The target is a UBC core domain-containing protein from Halobacteria. The site spans its N-terminal residues, the helix that follows them, and the neighbouring strands and loops.

Target sequence: MNPQRVIPEVQDLHEMIKQRQNPIMSYDLADELVVKIEQLKFPDGWENSDGAQFGDVIFDLSSTYPRKQPKVYVSDDMSYRGGSPHVLYAQSVAPDGFTKYCIHTLSDWDPDKHSLKTMFNILEISLENPKAKNPLQEA

Starting antibody Fv: VH: QVQLQESGPGLVKPSQTLSLTCSFSGFSLTDQSNAVGWIRQPSGKGLEWLAHIFAQDRTFYNPSLKSRLTISKDTSKNQVSLKITSVTAADTAVYFCARIEYFLSYISSWGQGTLVTVSS VL: DIQMTQSTSSLSASVGDRVTITCRASQSIIIWLNWYQQKPGKAVKLLIYWANMLQSGVPSRFSGSGSGTDYTLTISSLQQEDFATYFCQQVLRYPWTFGQGTKLEIK

Modelled complex:
């Protein structure tokens, strides 16, 4: 993981997201190796335990980013239309208070072309159709 | 262009509260990419980071002074204020206001500083 | 807290000299080190960020290097306007901390 690459990507991601909403963004590139997006508004159909359309997202970079895609986690109180869609994988190891979000891996992930903005765009497409078998093809 | 200007009392008596104001232009505290902070420098000595504040009232304080520090902002006036309670001679310093690029983790612009002397 | 040490408080040098200023962290800061220039009567100026990235508008004679605990600022051919105090800053962890400074003087 290269902080000199990741920091500009976090800034660029923030600039993109702030055009539509104002979540709290942070990172830890020393210990946890994560980018966190808090109070992100989810699409209609999603609710947290308070009945609101807000949740937290973690991109887990580990030592492998950008060579490999980050893992994605969402706060563990998120549900879709009263249920738990298959993209929420509760059996996986996750940070406390989070559930793994099973995002489709790009078959042609390219560290020179793809970034945290790419990961966020894929997440948004998946969140719009969380019950679809392949949200990227149905979007 | 980005400008930051400190204003303060010049002279403060021991045990009183030191109040500083930073007026800035060329950027705003409307999103979390910018913060405004305070750094001080005693005469002939090094620099000490005190505190900074961004949008959504997120604040960070130097723990060694945290009980005495309060940072606040007025976004509509492009101003940030710092208060230091119960001052002593050790608080005599030049106080700088600074623009911090939060995600980039550096200070991109500094004010010229204002001297505050704590003396009877 | 992470302590930053600039072991040399003052350096004497002549115009045209190559000058190296050092900074050491009490624990690894990976690459999270910035360099600043302070002149009397002037606003403090950012020179180098993330150990080796040159800030826009800073002359190319300035460069930075290092990782982990040991960092250097180099001025390849000293100019009259480079006589100033230089200090490093770590930004890995709060509280953010600075070195004590190195004053670069004529002769």
């Amino acid at each position: 993981m290269n902080p000199q690459r990741v920091i500009p990507e976090v800034q660029d991601l923030h600039e993109m997201i702030k055009q539509r909403q104002n979540p709290i963004m942070s990172y830890d590139l020393a210990d946890e190796l994560v980018v966190k997006i808090e109070q992100l508004k989810f699409p209609d159909g999603w609710e947290n335990s308070d009945g609101a359309q807000f949740g937290d997202v973690i991109f887990d970079l580990s030592s492998t980013y950008p060579r490999k895609q980050p893992k994605v986690y969402v706060s563990d109180d998120m549900s879709y239309r009263g249920g738990s869609p298959h993209v929420l994988y509760a059996q996986s190891v996750a940070p406390d208070g989070f559930t793994k979000y099973c995002i489709h891996t790009l078959s042609d992930w390219d560290p020179d072309k793809h970034s945290l903005k790419t990961m966020f765009n894929i997440l948004e497409i998946s969140l719009e159709n969380p019950k679809a078998k392949n949200p990227l093809q149905e979007a | 262009q980005v400008q930051l200007q400190e204003s303060g009392p010049g002279l403060v008596k021991p045990s009183q509260t030191l109040s500083l104001t930073c007026s800035f232009s060329g950027f705003s505290l409307t999103d979390q990419s910018n913060a405004v902070g305070w750094i001080r420098q005693p005469s002939g000595k090094g620099l000490e980071w005190l505190a900074h504040i961004f949008a959504q009232d997120r604040t960070f304080y130097n723990p060694s002074l945290k009980s005495r520090l309060t940072i606040s902002k007025d976004t509509s006036k492009n101003q940030v204020s710092l208060k230091i309670t119960s001052v002593t001679a050790a608080d005599t310093a030049v106080y700088f206001c600074a623009r911090i690029e939060y995600f980039l983790s550096y200070i991109s612009s500094w004010g010229q500083g204002t001297l505050v002397t704590v003396s009877s | 807290d992470i302590q930053m040490t600039q072991s040399t408080s003052s350096l004497s040098a002549s115009v045209g000299d190559r000058v190296t200023i050092t900074c050491r962290a009490s624990q690894s800061i990976i690459i999270w080190l910035n360099w600043y220039q302070q002149k009397p009567g002037k606003a403090v100026k950012l020179l180098i960020y993330w150990a080796n990235m040159l800030q826009s508008g800073v002359p190319s004679r300035f460069s930075g290097s290092g990782s982990g605990t040991d960092y250097t600022l180099t001025i390849s051919s000293l100019q009259q306007e480079d006589f100033a105090t230089y200090f490093c800053q770590q930004v890995l962890r709060y509280p953010w901390t600075f070195g004590q400074g190195t004053k670069l003087e004529i002769k």

All structures and changes in binding described here come from computation, not experiment. Antibody residues are marked heavy or light and numbered sequentially along each chain. Each round modifies the reference, the best design so far.

In round 1, heavy S105V decreases predicted affinity, and the starting design remains the reference. Heavy Ser105 in CDR-H3 hydrogen-bonds to target Tyr27, whereas valine has no hydroxyl and only grazes that residue. Losing this bond probably contributes, although a backbone hydrogen bond between light Trp50 and target Gln4 also disappears.

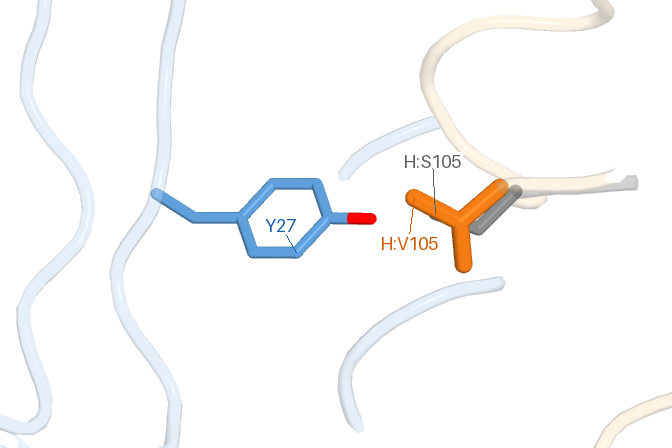
Heavy S105V beside target Tyr27, with the old side chain gray, the new one orange and the target residue blue. In every panel, a dashed line is a polar contact in that particular model; the discussion ignores those that don't recur across predictions.

Round 2 introduces light I30S, which increases predicted affinity and is carried forward. Light Ile30 in CDR-L1 rests against target Ala30, while serine finds no stable partner. Light Trp50 and Asn52 also lose interactions, so the contacts do not explain the gain.

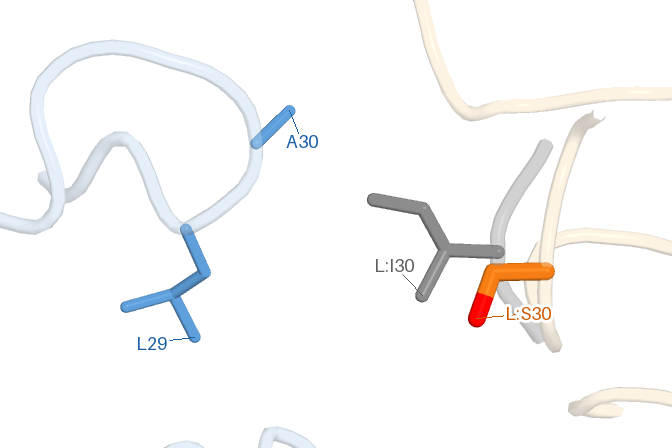
Light I30S near target Leu29 and Ala30.

With light W32S/N52R/R93Y in round 3, predicted affinity decreases sharply and the reference stands. The variant cannot be placed reliably on the target. In the reference, light Trp32 covers target Pro3 and Ile7, light Asn52 skims target Gln4, and light Arg93 in CDR-L3 forms a salt bridge with target Asp31. Losing either the hydrophobic surface or the charge pair could be responsible.

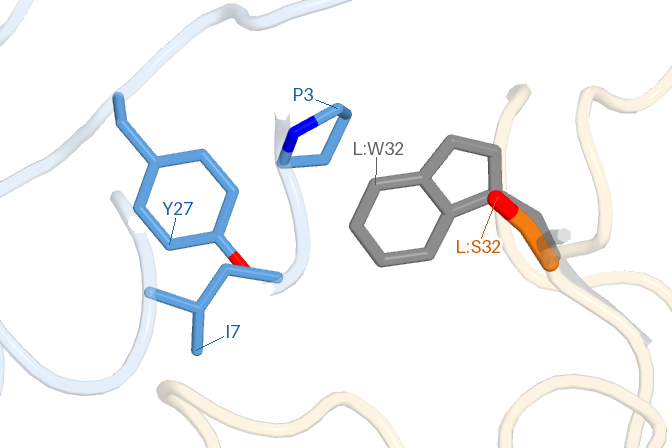
Light W32S, overlaid on the reference pose, with target Pro3, Ile7 and Tyr27.

Heavy Y102N, in round 4, leaves predicted affinity essentially unchanged and is not retained. The CDR-H3 tyrosine only brushes target Met25, Ser26 and Tyr27, and asparagine makes no lasting contact. Although contacts shift elsewhere, the ring appears to contribute little.

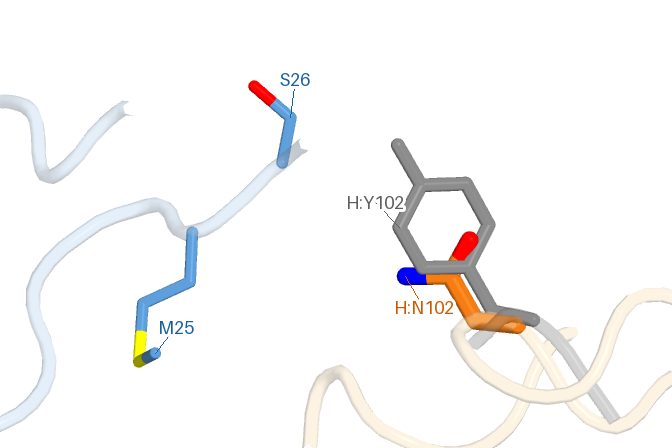
Heavy Y102N near target Met25 and Ser26.

Round 5 combines heavy S33L/L104Q with light W32M, and predicted affinity increases, making this the reference. Heavy Leu33 in CDR-H1 lies against target His14, which serine scarcely reaches. Heavy Gln104 replaces leucine's packing against target Gln11 with a hydrogen bond, plausibly a better match for that polar side chain. Light Met32, like tryptophan, covers target Pro3 and Ile7. This round alone cannot apportion the gain.

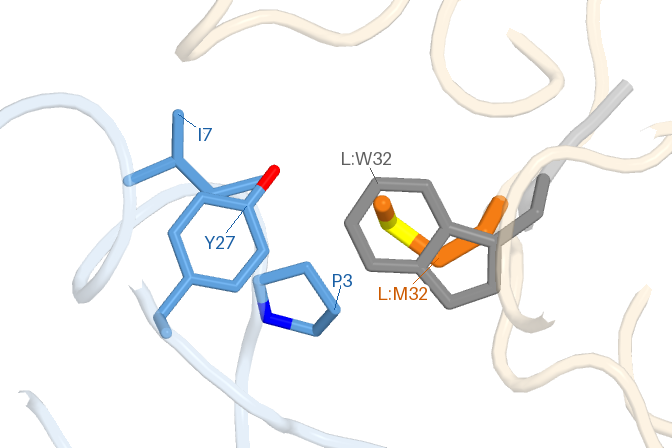
Light W32M with target Pro3, Ile7 and Tyr27.

The reversion light M32W in round 6 decreases predicted affinity steeply, so methionine stays. Its flexible side chain fits against target Pro3 and Ile7, whereas the tryptophan variant has no dependable binding mode. Earlier references accommodate tryptophan, which suggests that the penalty depends on the accompanying heavy-chain residues.

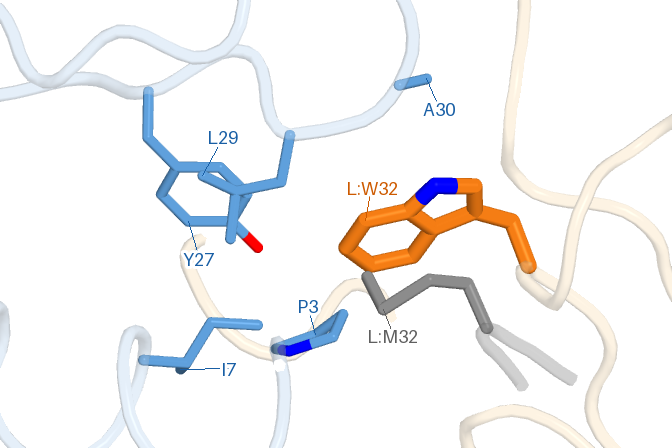
Light M32W with target Pro3, Ile7, Tyr27, Leu29 and Ala30.

In round 7, the reversion heavy L33S increases predicted affinity and is adopted. Serine gives up leucine's packing against target His14, and heavy Asp31 and Gln32 lose hydrogen bonds. In exchange, heavy Phe54 meets target Ile24 and heavy Gln104 packs against target Gln11. The smaller residue may let the loops settle better, and leucine is unlikely to account for the gain in round 5.

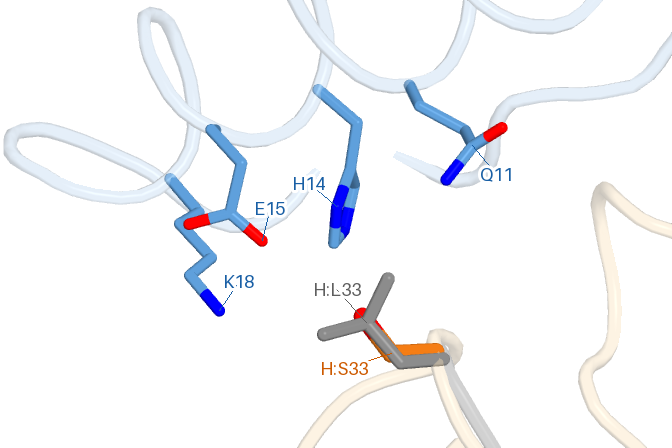
Heavy L33S near target Gln11, His14, Glu15 and Lys18.

Heavy R58I/Q104S with light I31G, in round 8, greatly decreases predicted affinity and is discarded. No reliable complex emerges. In the reference, heavy Arg58 in CDR-H2 lies along target Ile24 and pairs with target Glu38, heavy Gln104 contacts target Gln11, and light Ile31 covers target Pro3 and Gln4. All three side chains shrink and a charge is lost, but these effects cannot be separated.

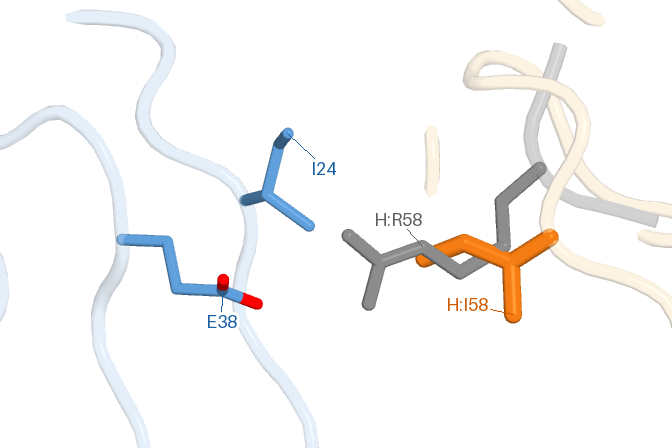
Heavy R58I with target Ile24 and Glu38.

Round 9 joins heavy F54L/Q56V to light M32W; predicted affinity increases, and all three enter the reference. In CDR-H2, heavy Leu54 loses phenylalanine's contact with target Ile24, while heavy Val56 still touches that residue but lacks glutamine's hydrogen bond to target Asn22. Light Trp32 extends beyond target Pro3 and Ile7 to Tyr27 and Leu29, and hydrogen-bonds to the backbone of target Met1. This broader coverage may help, but given round 6, the large ring seems to need a compatible heavy chain.

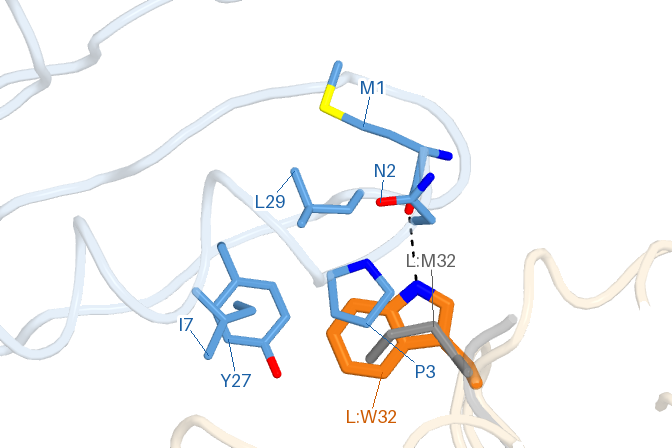
Light M32W among target Met1, Asn2, Pro3, Ile7, Tyr27 and Leu29.

After heavy D31Y in round 10, predicted affinity is about the same, and the reference keeps aspartate. Heavy Asp31 in CDR-H1 hydrogen-bonds to target His14 and forms a salt bridge with target Lys18. Tyrosine instead leans against the lysine, which may offset the lost polar interactions.

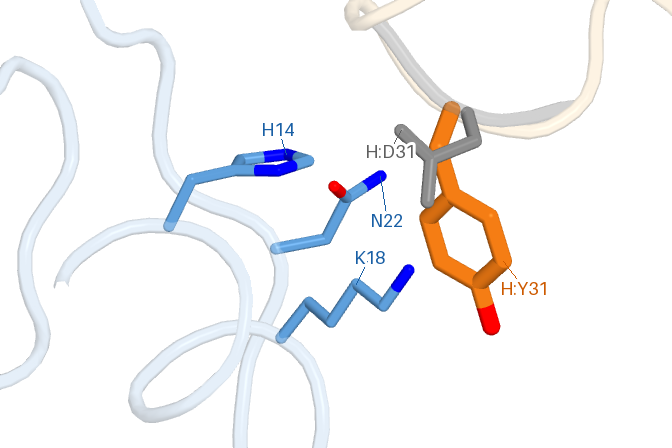
Heavy D31Y near target His14, Lys18 and Asn22.

Round 11 tests heavy F103G with light S30D/R93K, giving a large decrease in predicted affinity, and none is kept. The variant's placement is uncertain. Heavy Phe103 in CDR-H3 ordinarily nestles among target Val10, Gln11, His14 and Met25, bridging helix and strand as glycine cannot. That loss is a likely cause, though the substitutions at light Ser30, beside target Asn2, and light Arg93, paired with target Asp31, may share responsibility.

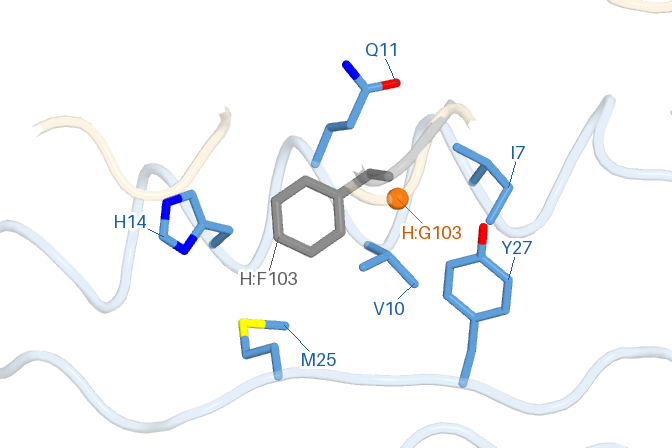
Heavy F103G, overlaid on the reference pose, with target Ile7, Val10, Gln11, His14, Met25 and Tyr27.

Light W50T, in round 12, strongly decreases predicted affinity, leaving the reference in place. Light Trp50 in CDR-L2 spreads over target Pro3, Ile7 and Pro8, a nonpolar patch at the start of the helix. Threonine is probably too small to cover it, and the variant yields no well-defined complex.

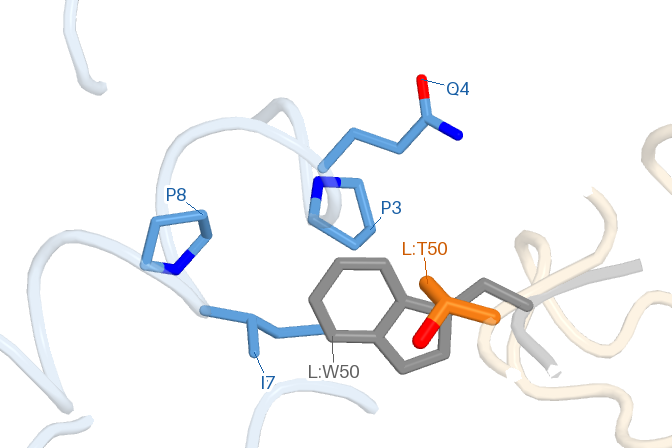
Light W50T with target Pro3, Gln4, Ile7 and Pro8.

In round 13, light R93F decreases predicted affinity substantially and is set aside. Arginine contacts target Ala30 and forms the salt bridge with target Asp31, whereas the phenylalanine variant cannot be positioned with confidence. Bulk without positive charge appears a poor match for this acidic loop position.

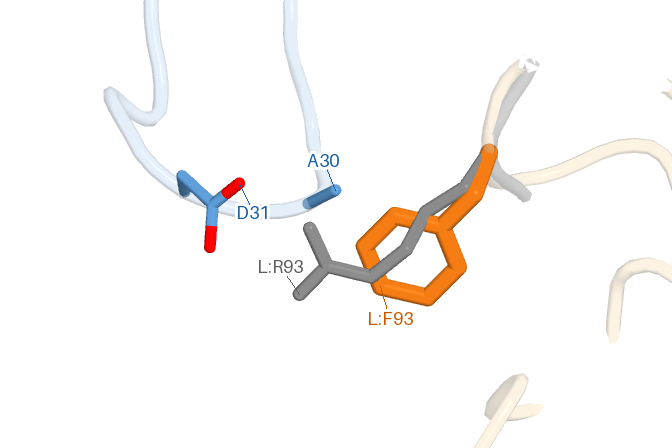
Light R93F, overlaid on the reference pose, with target Ala30 and Asp31.

With light S30N/W32F/M53Q in round 14, predicted affinity decreases and the reference holds. Light Asn30 contacts target Pro3 rather than Asn2, and light Gln53 just reaches target Gln4 where methionine has no regular partner. Light Phe32 retains target Pro3, Ile7 and Leu29 but loses target Tyr27 and, lacking the indole NH, the hydrogen bond to target Met1. These losses may contribute, although the substitution is not tested alone.

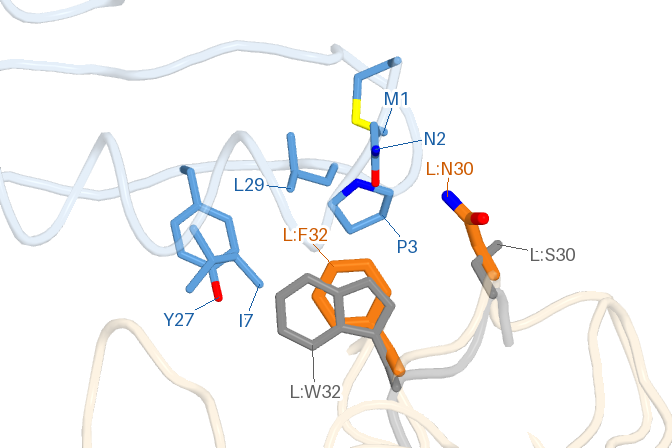
Light S30N/W32F among target Met1, Asn2, Pro3, Ile7, Tyr27 and Leu29.

The best design overall is that of round 9. It differs from the start by heavy F54L/Q56V/L104Q and light I30S, and its predicted affinity is far higher.

Final sequences: VH: QVQLQESGPGLVKPSQTLSLTCSFSGFSLTDQSNAVGWIRQPSGKGLEWLAHILAVDRTFYNPSLKSRLTISKDTSKNQVSLKITSVTAADTAVYFCARIEYFQSYISSWGQGTLVTVSS VL: DIQMTQSTSSLSASVGDRVTITCRASQSISIWLNWYQQKPGKAVKLLIYWANMLQSGVPSRFSGSGSGTDYTLTISSLQQEDFATYFCQQVLRYPWTFGQGTKLEIK

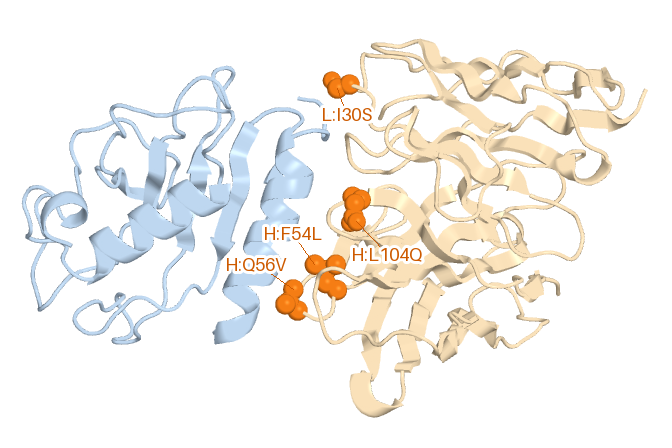
The final complex, with the target pale blue, the antibody pale orange and the side chains that differ from the start as orange spheres.

Against this target, the predictions favor large aromatic side chains on the nonpolar patches, flanked by matched charges. Heavy Phe103 sits between helix and strand, while light Trp50 and Trp32 cover the surface around target Pro3 and Ile7. Light position 32 appears to need a sizeable hydrophobic residue, with the choice of tryptophan or methionine depending on the heavy chain. Single substitutions support light Arg93 opposite target Asp31 and the small hydroxyl of heavy Ser105 at target Tyr27. Support for heavy Phe103, heavy Arg58 opposite target Glu38, heavy Gln104 and light Ile31 comes only from contacts and combined substitutions.

Serine is preferred to leucine at heavy position 33 and to isoleucine at light position 30, while heavy positions 31 and 102 tolerate the replacements tried. The predictions disfavor swapping the central aromatics for small residues, removing the charge at light position 93, and placing valine at heavy position 105.